# Substitutions in an antibody Fv directed at NFATC1

The target was bovine nuclear factor of activated T-cells, cytoplasmic 1 (NFATC1), a transcription factor. The site was a patch of β-strands and neighbouring loops, rich in polar and charged side chains.

Target sequence: PSLPALDWQLPSHSGPYELRIEVQPKSHHRAHYETEGSRGAVKASAGGHPSVQLHGYVESEPLTLQLFIGTADDRLLRPHAFYQVHRITGKTVSTASHEAVVCSTKVLEIPLLPENNMRATIDCAGILKLRNSDIELRKGETDIGRKNTRVRLVFRVHIPQPNGRTLSLQVASNPIECSQRSA

Starting Fv: VH: QVQLQESGPGLVKPSETLSLTCTVSGGSISSYYVHWVRQAPGKGLEWLGVIYWSGDTDYNTPFTSRLTISVDTSKNQFSLKLSSVTAADTAVYYCARGGYSRDWKGYFDYWGQGTLVTVSS VL: EIVLTQSPDFQSVTPKEKVTITCRASQSIGSNIHWYQQKPDQSPKLLIKYASKSFSGIPSRFSGSGSGTDFTLTINSLEAEDAATYYCHQSYSLPWTFGQGTKLEIK

Predicted structure:
């Protein structure tokens, strides 16, 4: 069975399950262009990094947490046209992850393990600003760059059900301003 | 049954590049996570890094400037290159499977036999 | 980086005795600890995954316990073939690390 498209609106709670952001990101994160050096991972306000937990899951199988960059100011939550997630590596990163691409949107895949109470620390995610030449606008989109600098971290989990169907949950973070350099 | 086997030169001169191959047989490998672990003579185990099926890698901090792990899925092979070696890099090198795309594992269920690499002038 | 400290470093043991090896983590790692046995000139072999779950085909005399920072591997009636070095390994956070090892020898 196919998984929901990234622009489908999904609940954060269904039946016994709730996907929750336990530690929210800071309200500001300077993004970088691909040709610049990385600006590092998104951080939390009180120090450290955001964290996400799936509540109500009692099975022994690991799941995959998906993360992509979504809109903050649009009427509907959808993949952001101008920003994408960027995988961070190095000595400051403790969380395993790898990238995938879903319909031109980068998605970071992160383990949710029963042995960690289905909780992940998001220290592996940065934000990359796309150049105008690299942007794949959806039909009718004309808002290139200027006013569209706020994003949200969007998390998804897909939970196999005993009946063979899949239950999908989504939660979005508080908005993050990805302003340019202050100069 | 999945089997992993390391191969490569057993002797490498200082300052040169150590290059090893891990060949996988007995299973589909396009989705594997493969780790490299080494063990200096008489010493303990040291995790070097991992490559995911996506081609992404994570390296242990001391090795980030010298280590490259790669995969060639058409040959069922993983590779390790460690540049600028010294005598401290003399060790038995192992490849080990840690998991695969939808089955995140924190442990190594299959290990190669190991291959000794000696760094000597 | 999470440091794993095993105890003891070395133990000389008599067959049929109960042997206990401990592993202490420098911070809480939940149950993300795994135990390996390594006999001379052989590759490590997985014994226990996730603190207490026996890997397939491992003799029942091997068991693991603990959570948080303190973990124990127990051999409940040592056999001569159990002479080996034992390692704990954490998968809670990168970089993954091993304990320094515990060598068991037969008297």
């Amino acid at each position: 069975p196919s998984l929901p498209a990234l622009d489908w609106q999904l609940p954060s709670h269904s039946g016994p399950y709730e996907l929750r952001i336990e530690v929210q990101p800071k309200s500001h994160h300077r993004a970088h262009y691909e040709t610049e050096g990385s600006r590092g991972a998104v951080k939390a306000s009180a120090g450290g990094h955001p964290s996400v937990q799936l509540h109500g899951y009692v099975e022994s199988e690991p799941l995959t947490l998906q993360l992509f960059i979504g809109t903050a100011d649009d009427r509907l939550l959808r993949p952001h046209a101008f920003y994408q997630v960027h995988r961070i590596t190095g000595k400051t990163v403790s969380t395993a992850s790898h990238e995938a691409v879903v319909c031109s949107t980068k998605v970071l895949e992160i383990p949710l393990l029963p042995e960690n109470n289905m909780r992940a620390t998001i220290d592996c995610a940065g934000i990359l600003k796309l150049r105008n030449s690299d942007i794949e606008l959806r039909k009718g989109e004309t808002d290139i760059g200027r006013k569209n600098t706020r994003v949200r971290l969007v998390f998804r989990v897909h939970i196999p059900q005993p009946n063979g169907r899949t239950l999908s949950l989504q939660v979005a973070s508080n908005p993050i301003e990805c302003s340019q350099r202050s100069a | 049954q999945v089997q992993l086997q390391e191969s490569g030169p057993g002797l490498v001169k200082p300052s040169e590049t150590l290059s090893l191959t891990c060949t996988v047989s007995g299973g589909s490998i396009s989705s594997y996570y493969v780790h490299w672990v080494r063990q200096a003579p008489g010493k303990g185990l040291e995790w070097l890094g991992v490559i995911y099926w996506s081609g992404d890698t994570d390296y242990n901090t001391p090795f980030t400037s010298r280590l490259t792990i790669s995969v060639d899925t058409s040959k069922n092979q993983f590779s390790l290159k460690l540049s600028s070696v010294t005598a401290a890099d003399t060790a038995v090198y192992y490849c080990a499977r840690g998991g695969y795309s939808r089955d995140w594992k924190g442990y190594f269920d299959y290990w190669g036999q190991g291959t000794l690499v000696t760094v000597s002038s | 980086e999470i440091v794993l400290t095993q105890s003891p470093d070395f133990q000389s043991v008599t067959p049929k005795e109960k042997v206990t090896i401990t592993c202490r983590a420098s911070q809480s790692i939940g149950s993300n600890i795994h135990w390996y046995q390594q006999k001379p000139d052989q590759s490590p072999k997985l014994l226990i995954k996730y603190a207490s779950k026996s890997f397939s085909g491992i003799p029942s005399r091997f068991s693991g316990s603990g959570s948080g920072t303190d973990f124990t591997l127990t051999i409940n009636s040592l056999e001569a073939e159990d002479a080996a070095t034992y390692y704990c390994h954490q998968s809670y956070s990168l970089p993954w690390t091993f304990g320094q090892g515990t060598k068991l020898e037969i008297k």

All structures were computed, and each change in binding reflects how a structure prediction model scored that variant's interface, not a measurement. Residues are numbered sequentially along each chain, not by an antibody scheme.

Initially, heavy-chain Tyr33, Tyr52, Trp53, Ser54, Asp56 and Trp104 surrounded target His98, while heavy-chain Asp58 formed a salt bridge with target Arg87. The light chain met target loop residues Ser94, Glu115 and Asn116. In each round, a script made substitutions in the working design, the best variant so far.

## Round 1: heavy-chain S54H; light-chain S31K, Y50H and L94S

Computed binding fell sharply, and the substitutions were discarded. Heavy-chain Ser54 had rested against target His98. Light-chain Tyr50 had packed against target Glu115, which light-chain Ser31 only grazed, and light-chain Leu94 had held target Ser94 through packing and a backbone hydrogen bond. The variant could not be placed reliably, so no single change could be blamed.

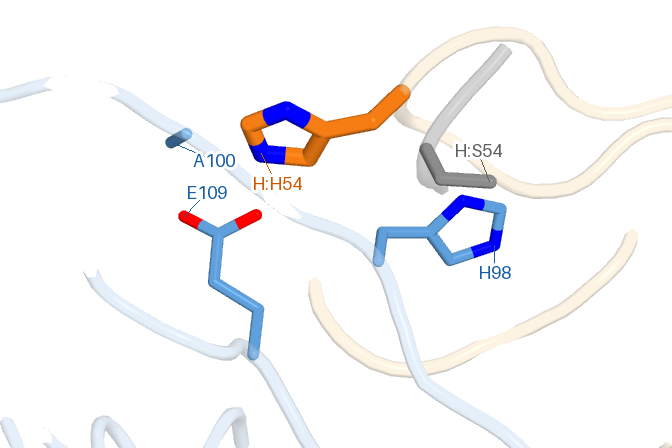
Heavy-chain S54H with target His98, Ala100 and Glu109, the old binder overlaid on the new pose (old side chain gray, new orange, target blue). Throughout, dashed lines are the polar contacts of just the one model drawn; a bond that most other predictions lack is treated as absent in the text.

## Round 2: heavy-chain T57W; light-chain N32W and L94H

By the model, this variant was far less likely to bind, and the starting design stayed. All three original residues had made hydrogen bonds: the heavy-chain Thr57 backbone to target Arg87, light-chain Asn32 to target Asn116, and the light-chain Leu94 backbone to target Ser94. Bulky rings may have crowded these polar contacts, but the new pose was too uncertain to tell.

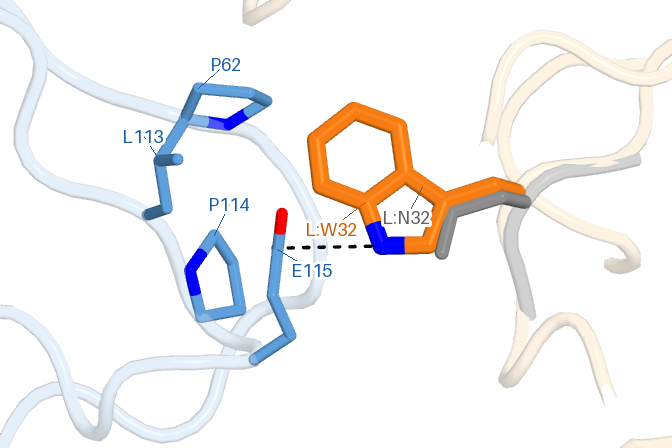
Light-chain N32W with target Pro62, Leu113, Pro114 and Glu115, the old binder overlaid on the new pose.

## Round 3: heavy-chain W53Y, T61D, S101R, R102T and K105R

This set was slightly superior by the score and became the working design. In the heavy chain, Tyr53 kept an aromatic ring against target His98, and framework Asp61 lay against target Lys91 as threonine had. In CDR-H3, Thr102 just reached target Thr64, where arginine had made no steady contact, while positions 101 and 105 still made none. These contacts did not clearly explain the gain.

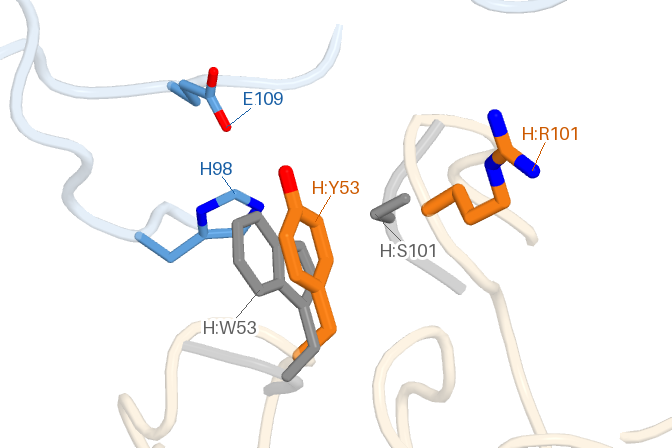
Heavy-chain W53Y and S101R with target His98 and Glu109.

## Round 4: heavy-chain D103Y; light-chain S31R

Computed binding went down, and neither substitution was kept. Heavy-chain Tyr103 packed against target Pro62, which aspartate had only brushed, and hydrogen-bonded to target Glu61. Light-chain position 31 remained marginal to target Glu115. Although other contacts formed, heavy-chain Tyr33 lost its hydrogen bond to target His98, and heavy-chain Trp104 lost its packing on target Glu109. The additions may have come at the expense of more valuable central contacts.

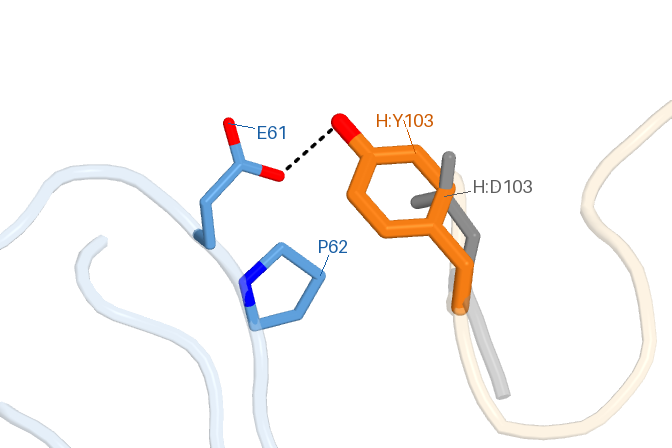
Heavy-chain D103Y with target Glu61 and Pro62.

## Round 5: heavy-chain W104N

This lone substitution was far inferior by the score and was rejected. The CDR-H3 tryptophan had hydrogen-bonded to target Thr64 and packed against target His98, Glu109, Ile110 and Pro111. With asparagine, no dependable pose emerged. An amide can make hydrogen bonds but cannot cover the surface an indole does, suggesting that the broad ring anchored the interface.

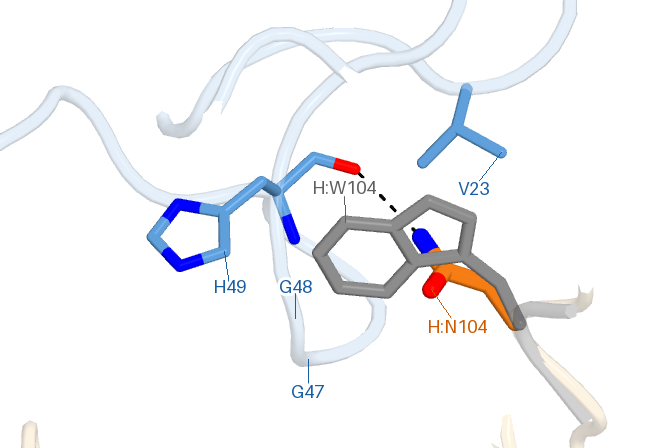
Heavy-chain W104N with target Val23, Gly47, Gly48 and His49, the old binder overlaid on the new pose.

## Round 6: heavy-chain D61T and T102H

The model rated this variant more likely to bind, making it the working design. Restored heavy-chain Thr61 lay against target Lys91, as aspartate had. Heavy-chain His102 turned a glancing contact with target Thr64 into a hydrogen bond. The longer reach of its polar ring plausibly helped, though the two substitutions were not tested separately.

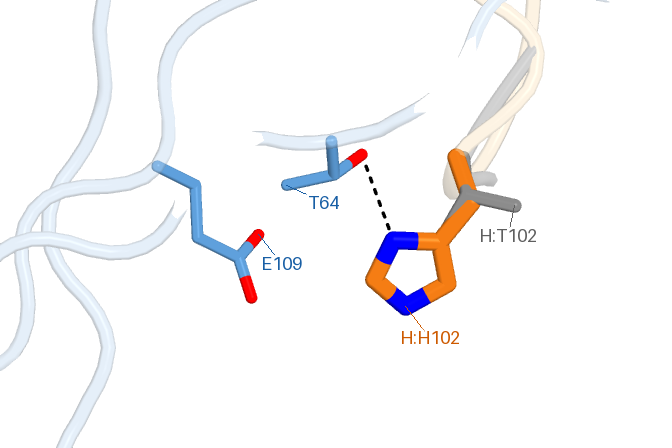
Heavy-chain T102H with target Thr64 and Glu109.

## Round 7: heavy-chain S54R and H102Y

Computed binding slipped slightly, so the working design stood. Heavy-chain Arg54 exchanged serine's packing on target His98 for a hydrogen bond to the target Glu99 backbone. Heavy-chain Tyr102 made the opposite trade at target Thr64, replacing a hydrogen bond with packing. Either exchange could have caused the small loss.

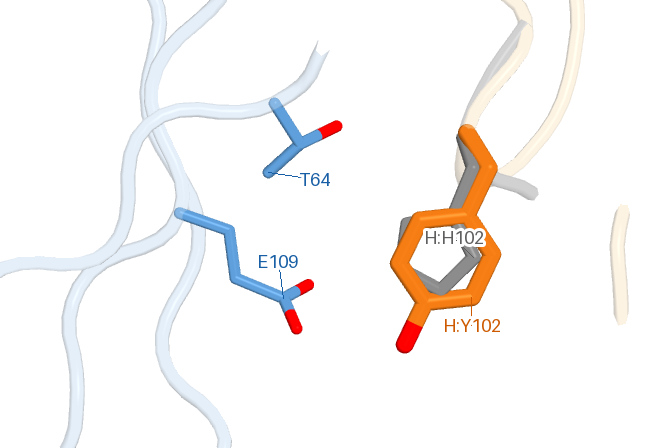
Heavy-chain H102Y with target Thr64 and Glu109.

## Round 8: heavy-chain H102S and G106A; light-chain S91Y

The variant was about level by the score and was not adopted. Heavy-chain Ser102 lost the hydrogen bond to target Thr64, and heavy-chain Ala106, like glycine, made no steady contact. Light-chain Tyr91 reached a loop that serine had not, packing against target Leu113 and Glu115 and hydrogen-bonding to the latter. However, that glutamate lost its packing with light-chain Tyr50 and its salt bridge with light-chain Lys53. Gains and losses may have cancelled.

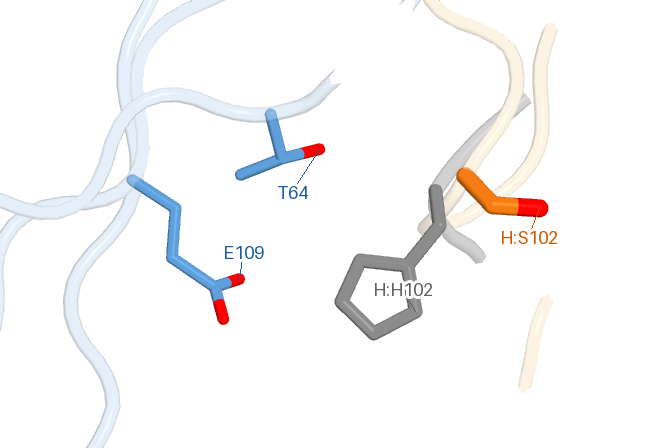
Heavy-chain H102S with target Thr64 and Glu109.

## Round 9: heavy-chain T61Y and H102Y; light-chain S91Y

Slightly inferior by the score, these substitutions were dropped. Heavy-chain Tyr61 added a hydrogen bond to the target Lys91 backbone. Heavy-chain Tyr102 packed against target Thr64, His98 and Glu109, hydrogen-bonding to Glu109 instead of Thr64. Light-chain Tyr91 again took over target Glu115 from light-chain Tyr50 and Lys53. The added contacts did not explain the decline.

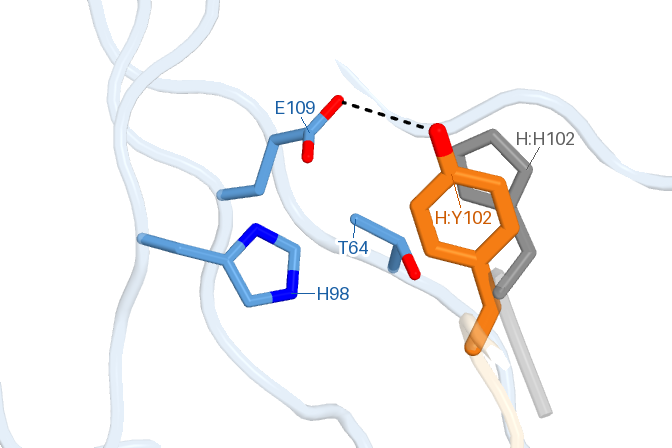
Heavy-chain H102Y with target Thr64, His98 and Glu109.

## Round 10: heavy-chain H102S and G106M; light-chain G30Y

Computed binding hardly moved, and the working design was retained. Where the glycines had made no steady contact, heavy-chain Met106 packed against target Leu113 and light-chain Tyr30 grazed target Glu115. The new hydrophobic contact may have offset the hydrogen bond to target Thr64 that heavy-chain Ser102 gave up.

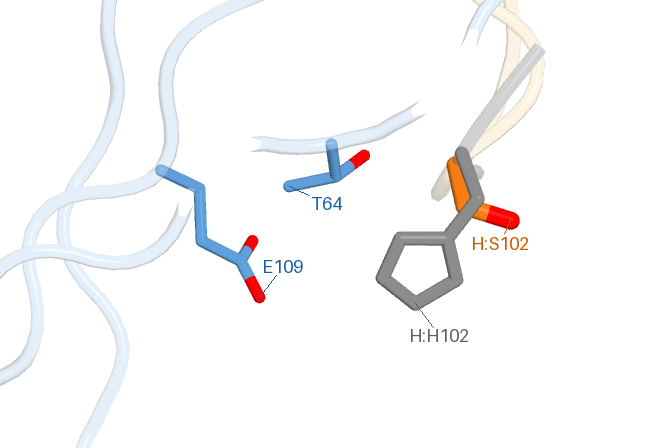
Heavy-chain H102S with target Thr64 and Glu109.

## Round 11: heavy-chain V34W and G106M; light-chain S91Y

Computed binding went up, and all three substitutions were carried forward. Light-chain Tyr91 again laid its ring against target Leu113 and Glu115 and hydrogen-bonded to the glutamate, replacing the contacts of light-chain Tyr50 and Lys53. This time heavy-chain His102 was present, and it gained packing on target Thr64 and Glu109. Keeping the histidine may have let the tyrosine's benefit show. Heavy-chain positions 34 and 106 made no steady target contact before or after, but their larger side chains might have contributed by shaping the loops.

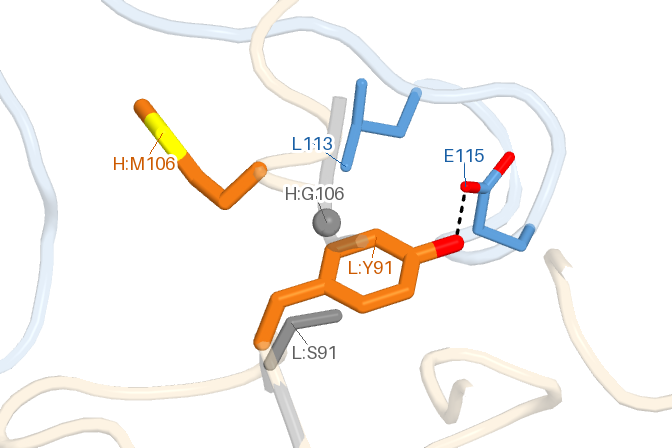
Light-chain S91Y and heavy-chain G106M with target Leu113 and Glu115.

## Round 12: light-chain N32S

By the model, the variant was about as likely to bind as the working design, which stayed in place. Serine preserved the CDR-L1 hydrogen bond to target Asn116 but lost asparagine's packing on target Glu115, suggesting that this packing mattered little.

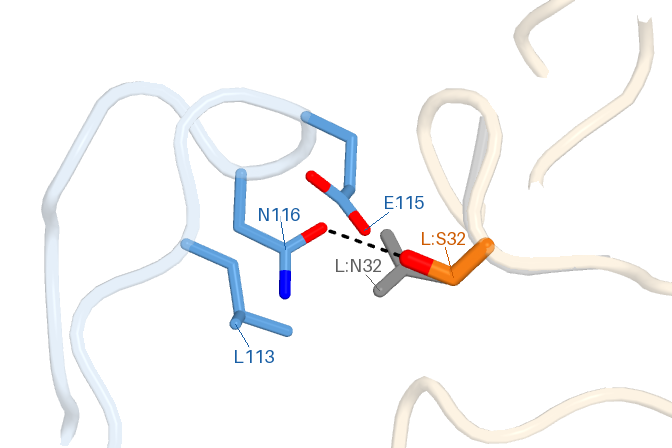
Light-chain N32S with target Leu113, Glu115 and Asn116.

## Round 13: heavy-chain Y53T; light-chain S31K

The pair left computed binding essentially unchanged and was not kept. Heavy-chain Tyr53 had packed against target His98 and hydrogen-bonded to target Glu109, whereas threonine merely skimmed His98. Light-chain Lys31, like serine, scarcely met target Glu115. The tyrosine's contacts seemed dispensable, unless the lysine's charge compensated.

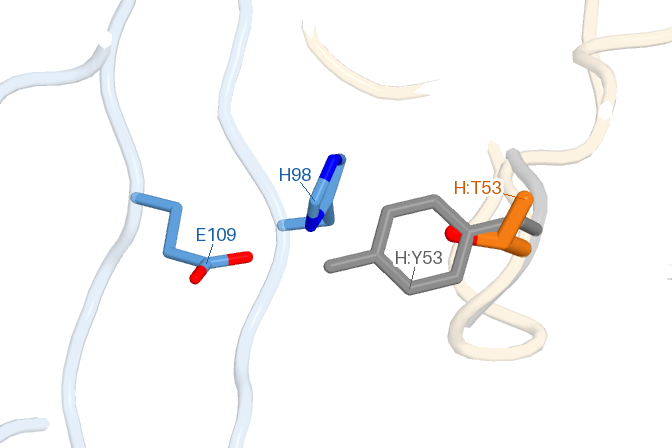
Heavy-chain Y53T with target His98 and Glu109.

## Round 14: heavy-chain H102S and M106A; light-chain Y50A

This combination was probably inferior by the score and was set aside. Heavy-chain His102 had by now both packed against and hydrogen-bonded to target Glu109, while serine only brushed target Pro62 and Thr64. Heavy-chain position 106 still lacked steady contact, and light-chain position 50 stayed marginal to target Glu115. The histidine's contacts were the most visible loss, though their effect was not isolated.

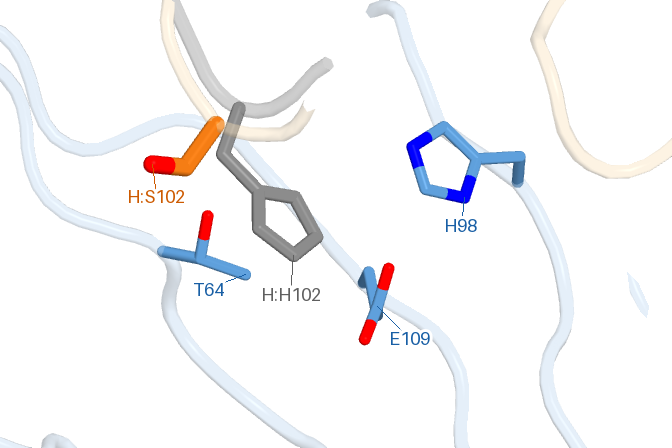
Heavy-chain H102S with target Thr64, His98 and Glu109.

## The resulting design

The round 11 variant was the best overall and, by the model, far more likely to bind than the start, with a confidently predicted interface. It carried heavy-chain V34W, W53Y, S101R, R102H, K105R and G106M, plus light-chain S91Y.

Final Fv: VH: QVQLQESGPGLVKPSETLSLTCTVSGGSISSYYWHWVRQAPGKGLEWLGVIYYSGDTDYNTPFTSRLTISVDTSKNQFSLKLSSVTAADTAVYYCARGGYRHDWRMYFDYWGQGTLVTVSS VL: EIVLTQSPDFQSVTPKEKVTITCRASQSIGSNIHWYQQKPDQSPKLLIKYASKSFSGIPSRFSGSGSGTDFTLTINSLEAEDAATYYCHQYYSLPWTFGQGTKLEIK

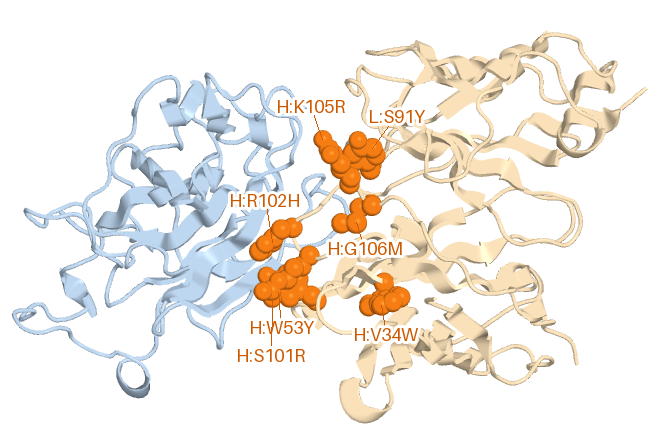
The whole final complex, with the target pale blue, the binder pale orange and side chains that differ from the start as orange spheres.

## What the target asked of a binder

The predictions favored a broad aromatic anchor, heavy-chain Trp104, on the target strands bearing Thr64, His98 and Glu109 to Pro111. Around it, heavy-chain Tyr33 and Tyr52 met target His98, and acidic heavy-chain Asp56 and Asp58 met target Arg87. The preferred combination added a polar ring, heavy-chain His102, beside target Thr64 and Glu109, and a hydrogen-bonding aromatic, light-chain Tyr91, against target Leu113 and Glu115. In the final model, heavy-chain Arg105 supplied that glutamate's salt bridge. A small polar residue sufficed at light-chain position 32 to engage target Asn116.

The predictions argued most clearly against exchanging heavy-chain Trp104 for a small polar residue. They also disfavored the sets that replaced light-chain Leu94 while adding bulk elsewhere, and no variant that removed heavy-chain His102 came out ahead. Extra contacts at the rim did not reliably raise computed binding.